# Mutating a helical minibinder against an ArsR family regulator

The target was an ArsR family transcriptional regulator from Alphaproteobacteria, or possibly one domain of it: MPDTNSSPLHELQQQAGEAASLLKLLANERRLLILCHLVGGEATVSELREVAGLSQSAASQHLAKMRADGLVEGRKTGLQVHYSIADPRLVGILSHLKAQFCTAAEAFDR

The starting design was an 82-residue minibinder: SAHELLQAFQRKMANLIAGLLREILEATGSPELRPIFADVEAARRALLAVDPDGGEAAYRRLTRLIDEFVAAVAEYRRRANQ

A model of the two together, with the target as the first chain:
Amino acid sequence: MPDTNSSPLHELQQQAGEAASLLKLLANERRLLILCHLVGGEATVSELREVAGLSQSAASQHLAKMRADGLVEGRKTGLQVHYSIADPRLVGILSHLKAQFCTAAEAFDR
Amino acid sequence: SAHELLQAFQRKMANLIAGLLREILEATGSPELRPIFADVEAARRALLAVDPDGGEAAYRRLTRLIDEFVAAVAEYRRRANQ
């Protein structure tokens, strides 16, 4: 039973893999805040800790876990590491979530 | 609050993913996938039942079981292509 890229099982498997990746980014609020900031471009640990409201060490630990999960990658520039989203397909998903997250929060606060 | 919205998104995604995995289980008919899916469903129900502050462990368990299921699907497909 050969499968093709257009088979229903292949598409379901692909969707499940993408959804599993998305589920990982929703593991906690700090991780989501970091990822949403990275939609706008790469950032250093110092920038990301401020966005997520974390200490330097806590932010580094979050980023190490996120790199291990394949969500971010690091690029060394001098003495600093610049983090970016590792999978460009996630940029579109994260942009969509960011808009819904910010919009719903603003409506609720009014 | 933003925390409550995040949790609502997590629960919606867990329900959506469980639906996708059920479709895969039905499409494959694999007896090896069935017990993993049962564990996913139990973890999903546990996540929905816990206090928001107590849900991190339940959420982590759910994500690991989903990864296990997805890996098992990949193995099923590898064998089917031989």

The site was a largely helical, hydrophobic surface. Binder helix 1 lay along target L12, A19, L22, L23 and L26 and reached L97 and F101. Binder helix 3 ran alongside it, also meeting the target's polar Q13 and K24.

All structures and binding effects here were computed, not measured. Each variant was made from the best design so far.

## E23->P and A80->G

Binder E23, in helix 1, rested against target L12, while A80, in helix 3, had no steady target contact. This variant was predicted to bind worse than the starting design, and it gave no reliable pose. Proline and glycine both tend to destabilize helices, so either could have been responsible.

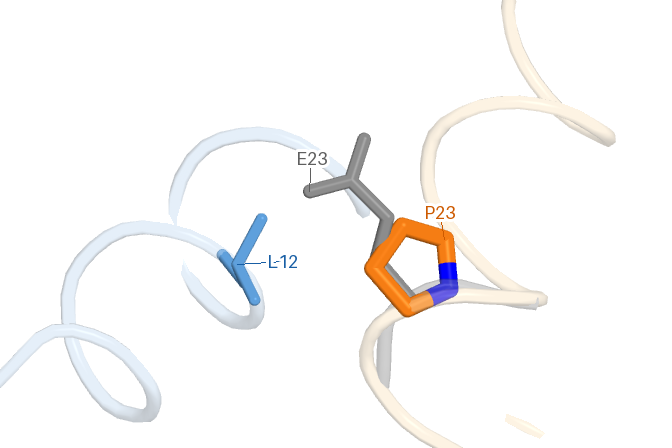
E23->P laid onto the earlier pose, with the old side chain in gray, the new one in orange and target L12 in blue. These views use one predicted model apiece and draw its polar contacts as dashes; the discussion ignores those that don't recur across predictions.

## L6->S

Binder L6, in helix 1, touched target N28 and E29. With serine there, predicted binding went down sharply. No dependable pose emerged, but serine was probably too short to cover the surface that leucine had reached.

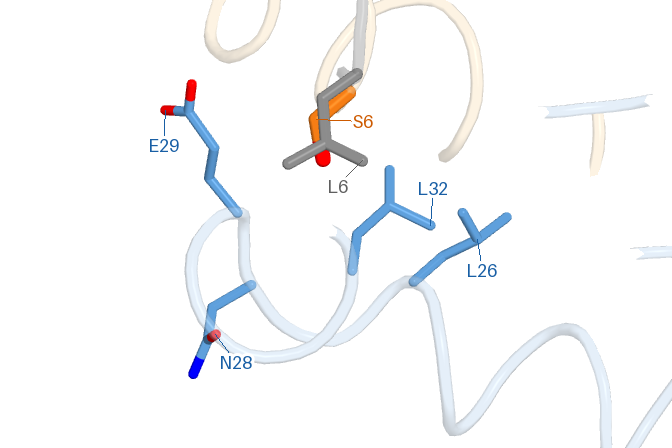
L6->S laid onto the earlier pose, near target L26, N28, E29 and L32.

## L5->G and A80->I

Binder L5, in helix 1, leaned on target A104, and A80 had no regular partner. Following these mutations, the target was expected to be bound less well than by the starting design. The binder could not be placed with confidence. Glycine may have cost a hydrophobic contact and loosened the helix, though its effect was not separated from the isoleucine's.

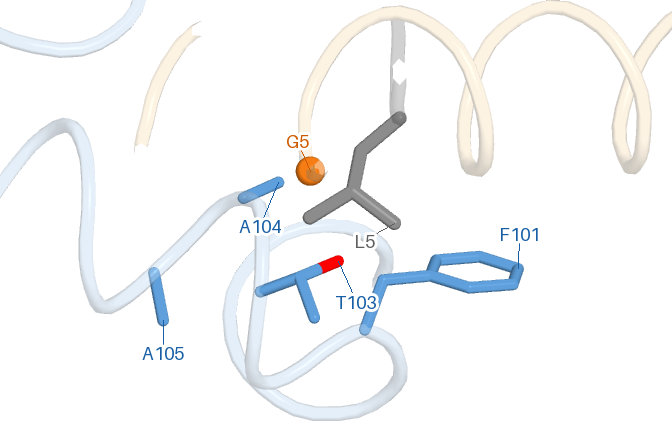
L5->G near target F101, T103, A104 and A105.

## F9->E

Binder F9, in helix 1, sat against target L97 and F101. For the F9->E variant, modelled binding deteriorated badly, leaving no trustworthy pose. The likely reason was the cost of burying a negative charge among hydrophobic side chains.

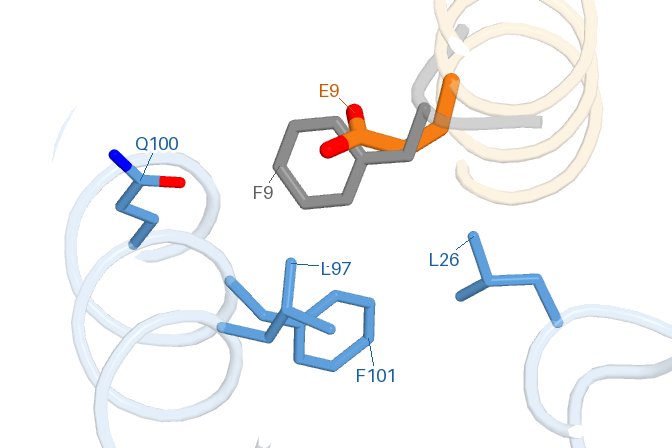
F9->E laid onto the earlier pose, among target L26, L97, Q100 and F101.

## F9->I and Y59->F

This variant replaced F9, the partner of target L97 and F101, along with Y59 in helix 3. The tyrosine touched target L23, L26 and A27 and hydrogen-bonded to the L23 backbone. Under the pair, predicted affinity held about steady, so the starting design stayed.

I9 met target L26, and F59 kept target L23 and A27 without the hydrogen bond. Binder L5 also picked up target F101, so rearranged hydrophobic contacts may have offset the losses.

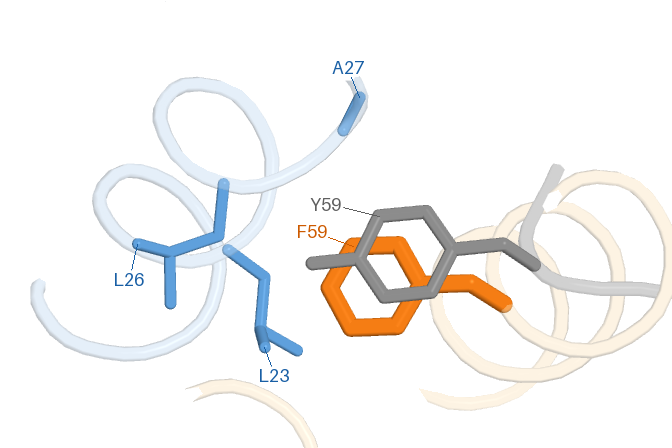
Y59->F beside target L23, L26 and A27.

## F9->M

Here the binder's ring against target L97 and F101 was the only thing replaced. The variant was predicted to keep roughly the starting affinity and was not carried forward. M9 touched target L26 and L97, while binder L5 again reached F101. Position 9 seemed to need hydrophobic bulk more than an aromatic ring.

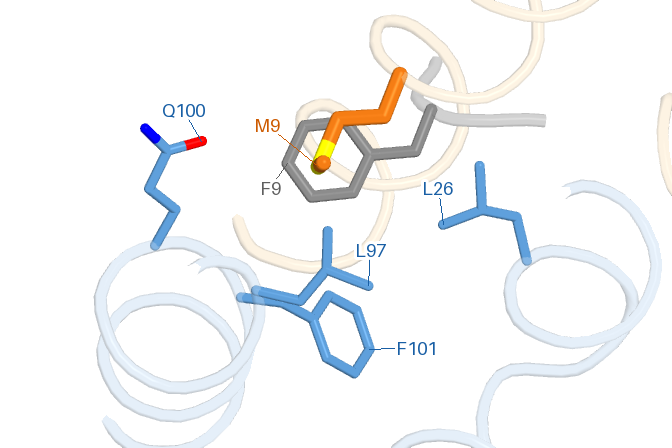
F9->M among target L26, L97, Q100 and F101.

## R77->L

Binder R77, late in helix 3, lay against target L9 and H10 and hydrogen-bonded to H10 and Q13. For the R77->L variant, the modelled interface bound much as before, and arginine stayed. L77 touched target L9 and Q13, and binder L5 gained target F101. In this pose, the arginine's hydrogen bonds appeared dispensable.

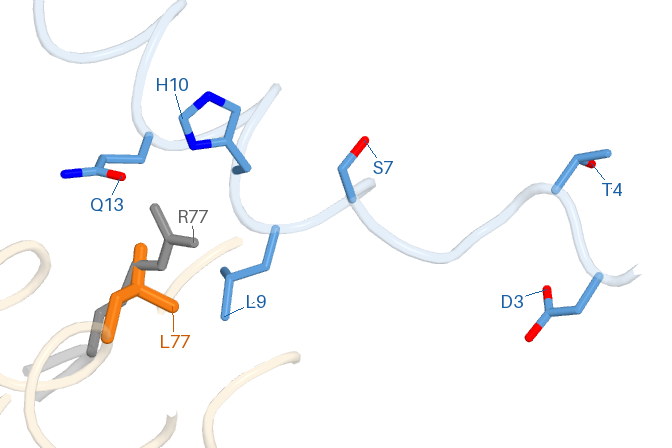
R77->L near target S7, L9, H10 and Q13.

## L62->Q

Binder L62, in helix 3, made no steady contact with the target. With glutamine there, predicted binding went up, and this became the best design so far.

Q62 had no steady target contact either, but the pose shifted. Binder A2 gained target E29, and binder L5 gained target L32 and C36. Binder L6 left target E29, while binder Q10 lost target L26, including its backbone hydrogen bond. The mutation may have changed how the binder's helices sat together, though the contacts did not explain the gain.

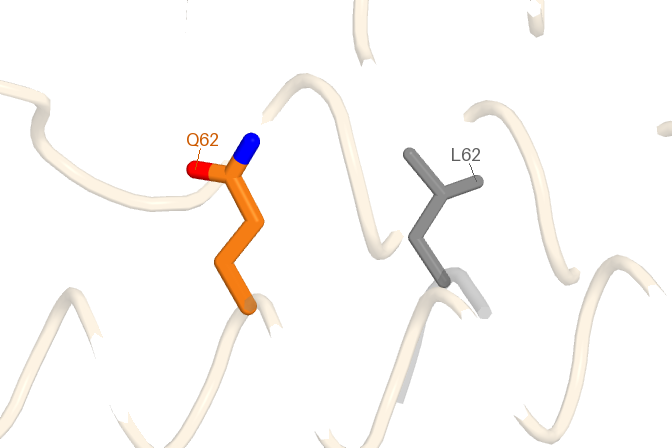
L62->Q with the old binder laid onto the new pose and no target residue close enough to draw.

## R77->Y

In the shifted pose, binder R77 lay over target G17. Following R77->Y, the target was expected to be bound far more weakly than by the best design so far. No convincing pose was found. A rigid ring may have fitted poorly where flexible arginine could lie close to the target helix.

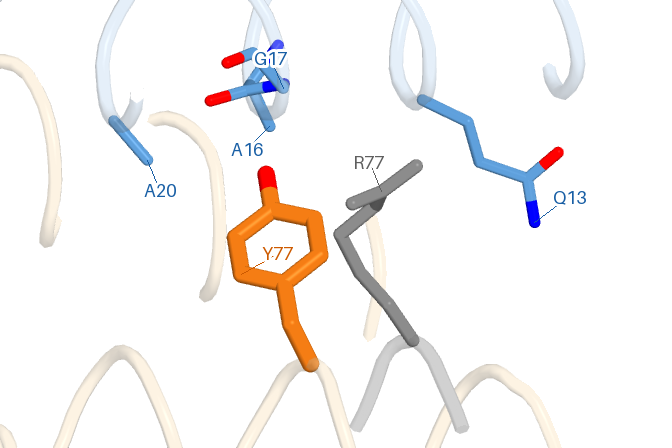
R77->Y near target Q13, A16, G17 and A20.

## R77->V

The same arginine over target G17 became valine. For this variant, computed binding deteriorated severely. V77 only grazed target Q13 and G17. Binder V73 gained target A20, but binder L5 lost target C36 and L97, and binder M13 lost target L22.

Valine probably lacked the reach to support this end of the interface. Leucine had been tolerated here, but it is longer and was tested before the pose shifted.

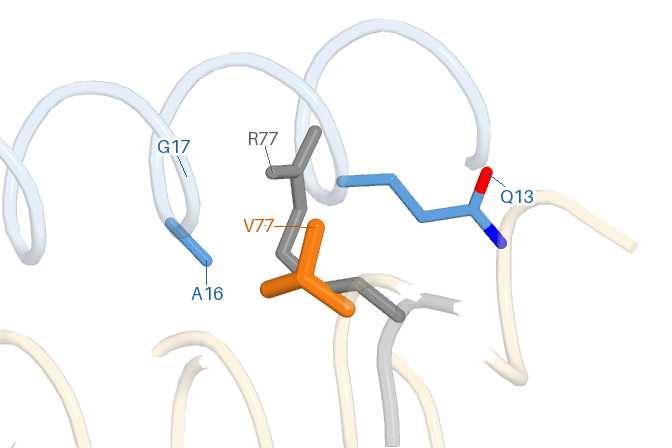
R77->V near target Q13, A16 and G17.

## A2->D

Binder A2, at the start of helix 1, touched target E29. Under A2->D, predicted affinity went down. D2 contacted target L33, and binder L6 regained target E29, but the new carboxylate also sat close to that glutamate. Repulsion between the negative charges likely outweighed the added contacts.

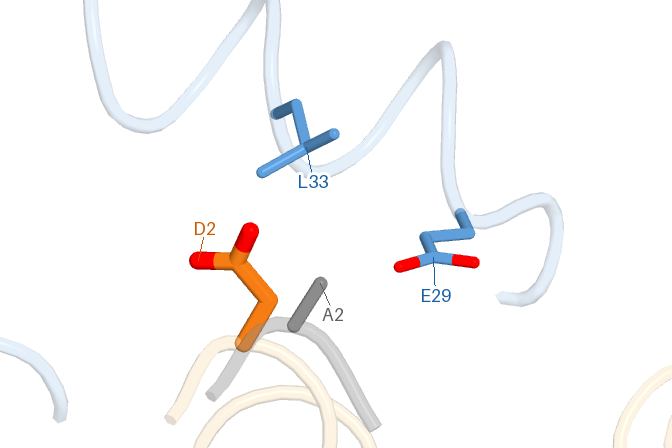
A2->D beside target E29 and L33.

## F69->M

Binder F69, in helix 3, pressed against target L23. The F69->M variant was predicted to lose much of its affinity, and its placement was uncertain. Methionine is also hydrophobic, which suggested that the ring's size or rigidity mattered, either against the target or in supporting the binder's fold.

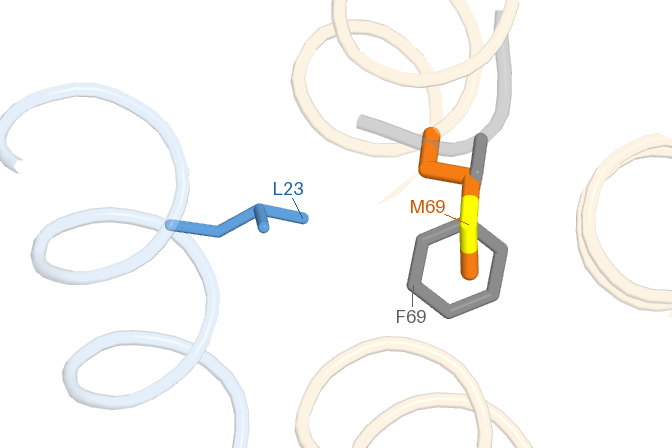
F69->M beside target L23.

## Q10->F

Binder Q10, in helix 1, also touched target L23. For the Q10->F variant, the interface was predicted to bind worse. F10 spread across target L23, L26 and A27, but binder L5 lost target L32, C36 and L97. The bulky ring may have gained its local contacts by levering the start of the helix away.

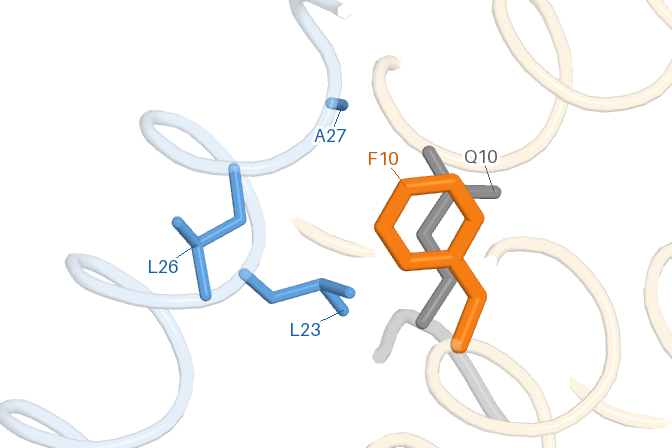
Q10->F near target L23, L26 and A27.

## F69->D

Binder F69, against target L23, next became aspartate. Predicted binding dropped steeply, and no reliable pose remained. As with methionine, losing the ring was a plausible cause, here with the added burden of a charge in hydrophobic surroundings.

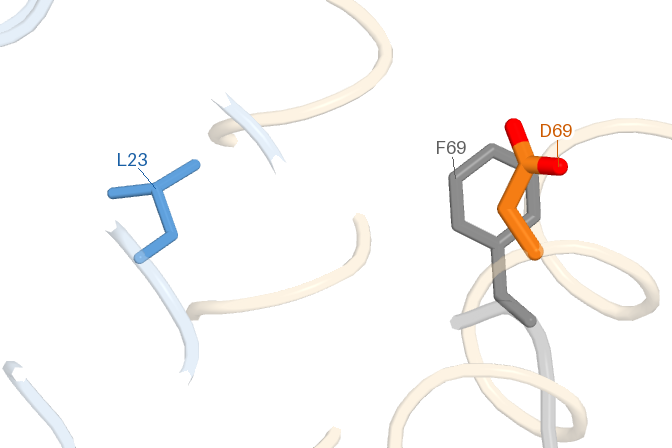
F69->D beside target L23.

## I24->M

Binder I24, in helix 1, contacted target L12 and Q13. Following I24->M, the target was expected to be bound about as well as by the best design so far, so isoleucine stayed. M24 kept the same partners, although binder L5 lost target L97. Either hydrophobic side chain seemed able to cover this patch.

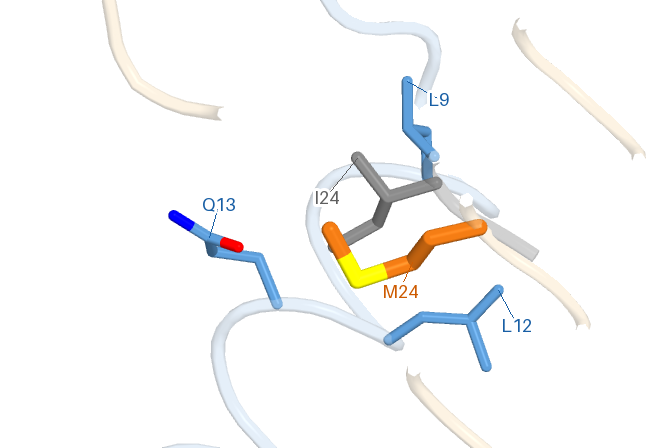
I24->M near target L9, L12 and Q13.

## K12->I

Binder K12, in helix 1, lay against target H96 and L97. For the K12->I variant, predicted binding improved, and the mutation joined L62->Q in the best design so far. I12 touched only target L97. A nonpolar side chain probably suited that leucine better than charged lysine did, even without the H96 contact.

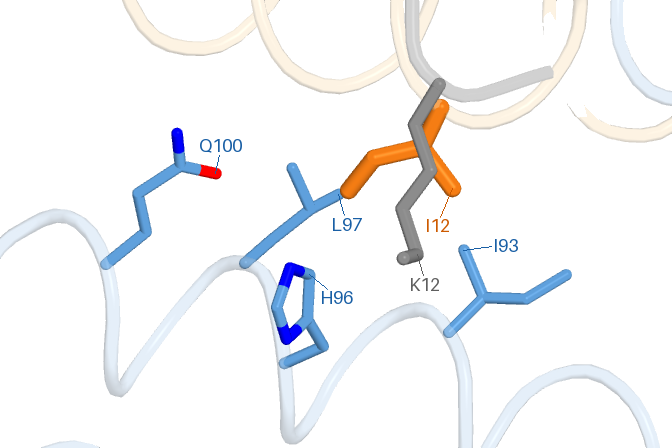
K12->I near target I93, H96, L97 and Q100.

## I12->Q

The binder's new I12, resting on target L97, became glutamine. Under this mutation, computed affinity fell. Q12 hydrogen-bonded to target H96, but both it and binder L5 were now off target L97. The polar bond apparently did not repay the lost hydrophobic contact.

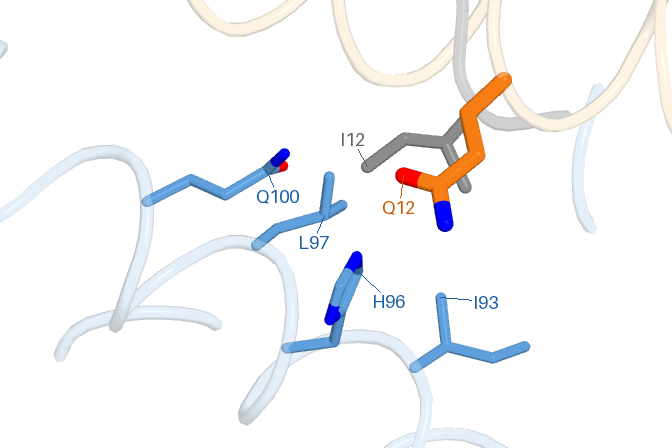
I12->Q near target I93, H96, L97 and Q100.

## I12->R and R77->V

Binder I12 touched target L97, while R77 covered target G17 and hydrogen-bonded to the backbone of target Q13. The double variant was predicted to lose a great deal of affinity.

R12 met target Q100 instead, and V77 merely brushed Q13 and G17. Binder A27 and V73 gained target L9 and A20, respectively, but binder L5 lost target C36 and L97, and binder M13 lost target L22. R77->V alone had produced the same losses and a large predicted drop, so it may have been enough here. The share due to I12->R was unclear.

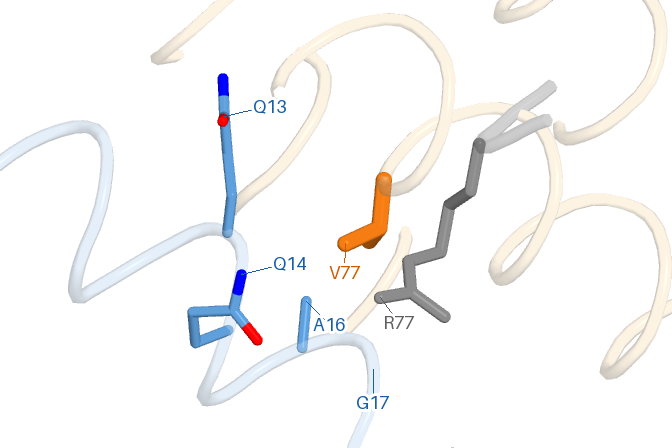
R77->V near target Q13, Q14, A16 and G17.

## L6->R and I17->V

In helix 1, binder L6 touched target A27 and L32, and I17 sat against target A19 and A20. For this variant, the interface was predicted to bind better, and both mutations were kept.

R6 hydrogen-bonded to the backbone of target A27 and lay along E29. V17 kept the same alanine partners, and binder I66 gained target A27. Unlike the serine tried earlier, arginine offered reach and a positive charge near an acidic residue. That may have helped, but neither mutation was tested alone.

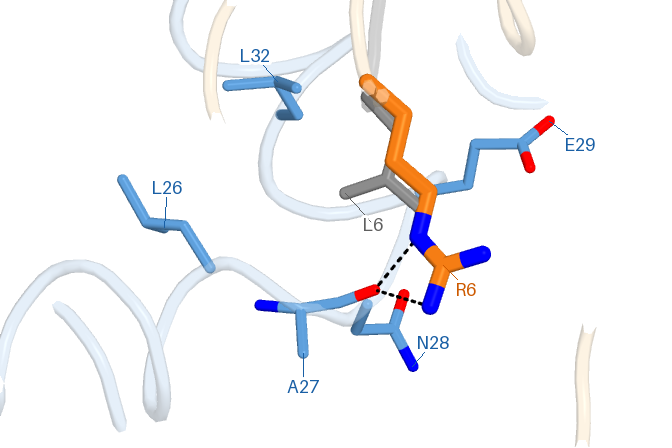
L6->R near target L26, A27, N28, E29 and L32.

## What this target wants from a binder

The best design overall carried L6->R, K12->I, I17->V and L62->Q: SAHELRQAFQRIMANLVAGLLREILEATGSPELRPIFADVEAARRALLAVDPDGGEAAYRRQTRLIDEFVAAVAEYRRRANQ

It was predicted to bind far better than the starting design, with a confidently modelled interface.

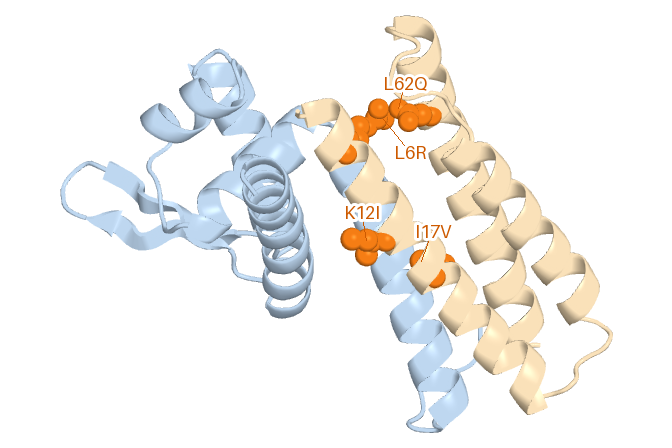
The final complex, with the target in pale blue, the binder in pale orange and side chains that differ from the start as orange spheres.

The predictions favored a hydrophobic face on binder helix 1. L5, F9 and I12 gathered around target L97, with F9 also reaching target L22, L26, L32 and I93. Binder M13, V17, L20 and I24 continued that face from target L23 back to L12. Methionine was tolerated at position 24 and, in the starting pose, at position 9. At position 12, isoleucine beat both lysine and glutamine.

On helix 3, the predictions favored phenylalanine at 69 against target L23 and, once the pose had shifted, a long, flexible arginine at 77 along target Q13 and G17. Glutamine was preferred to leucine at 62 despite having no steady target contact. Polar interactions bordered the final interface: binder H3 bonded to target E29, binder R6 bonded to the backbone of target A27, and binder D67 formed a salt bridge with target K24.

The predictions argued against acidic residues at binder positions 2, 9 and 69, short side chains at 6 and 77, and aromatic rings at 10 and 77. Variants that put proline or glycine into the helices also fared worse, though each carried two mutations. A new local contact was no guarantee of better predicted binding, especially when hydrophobic contacts were lost elsewhere.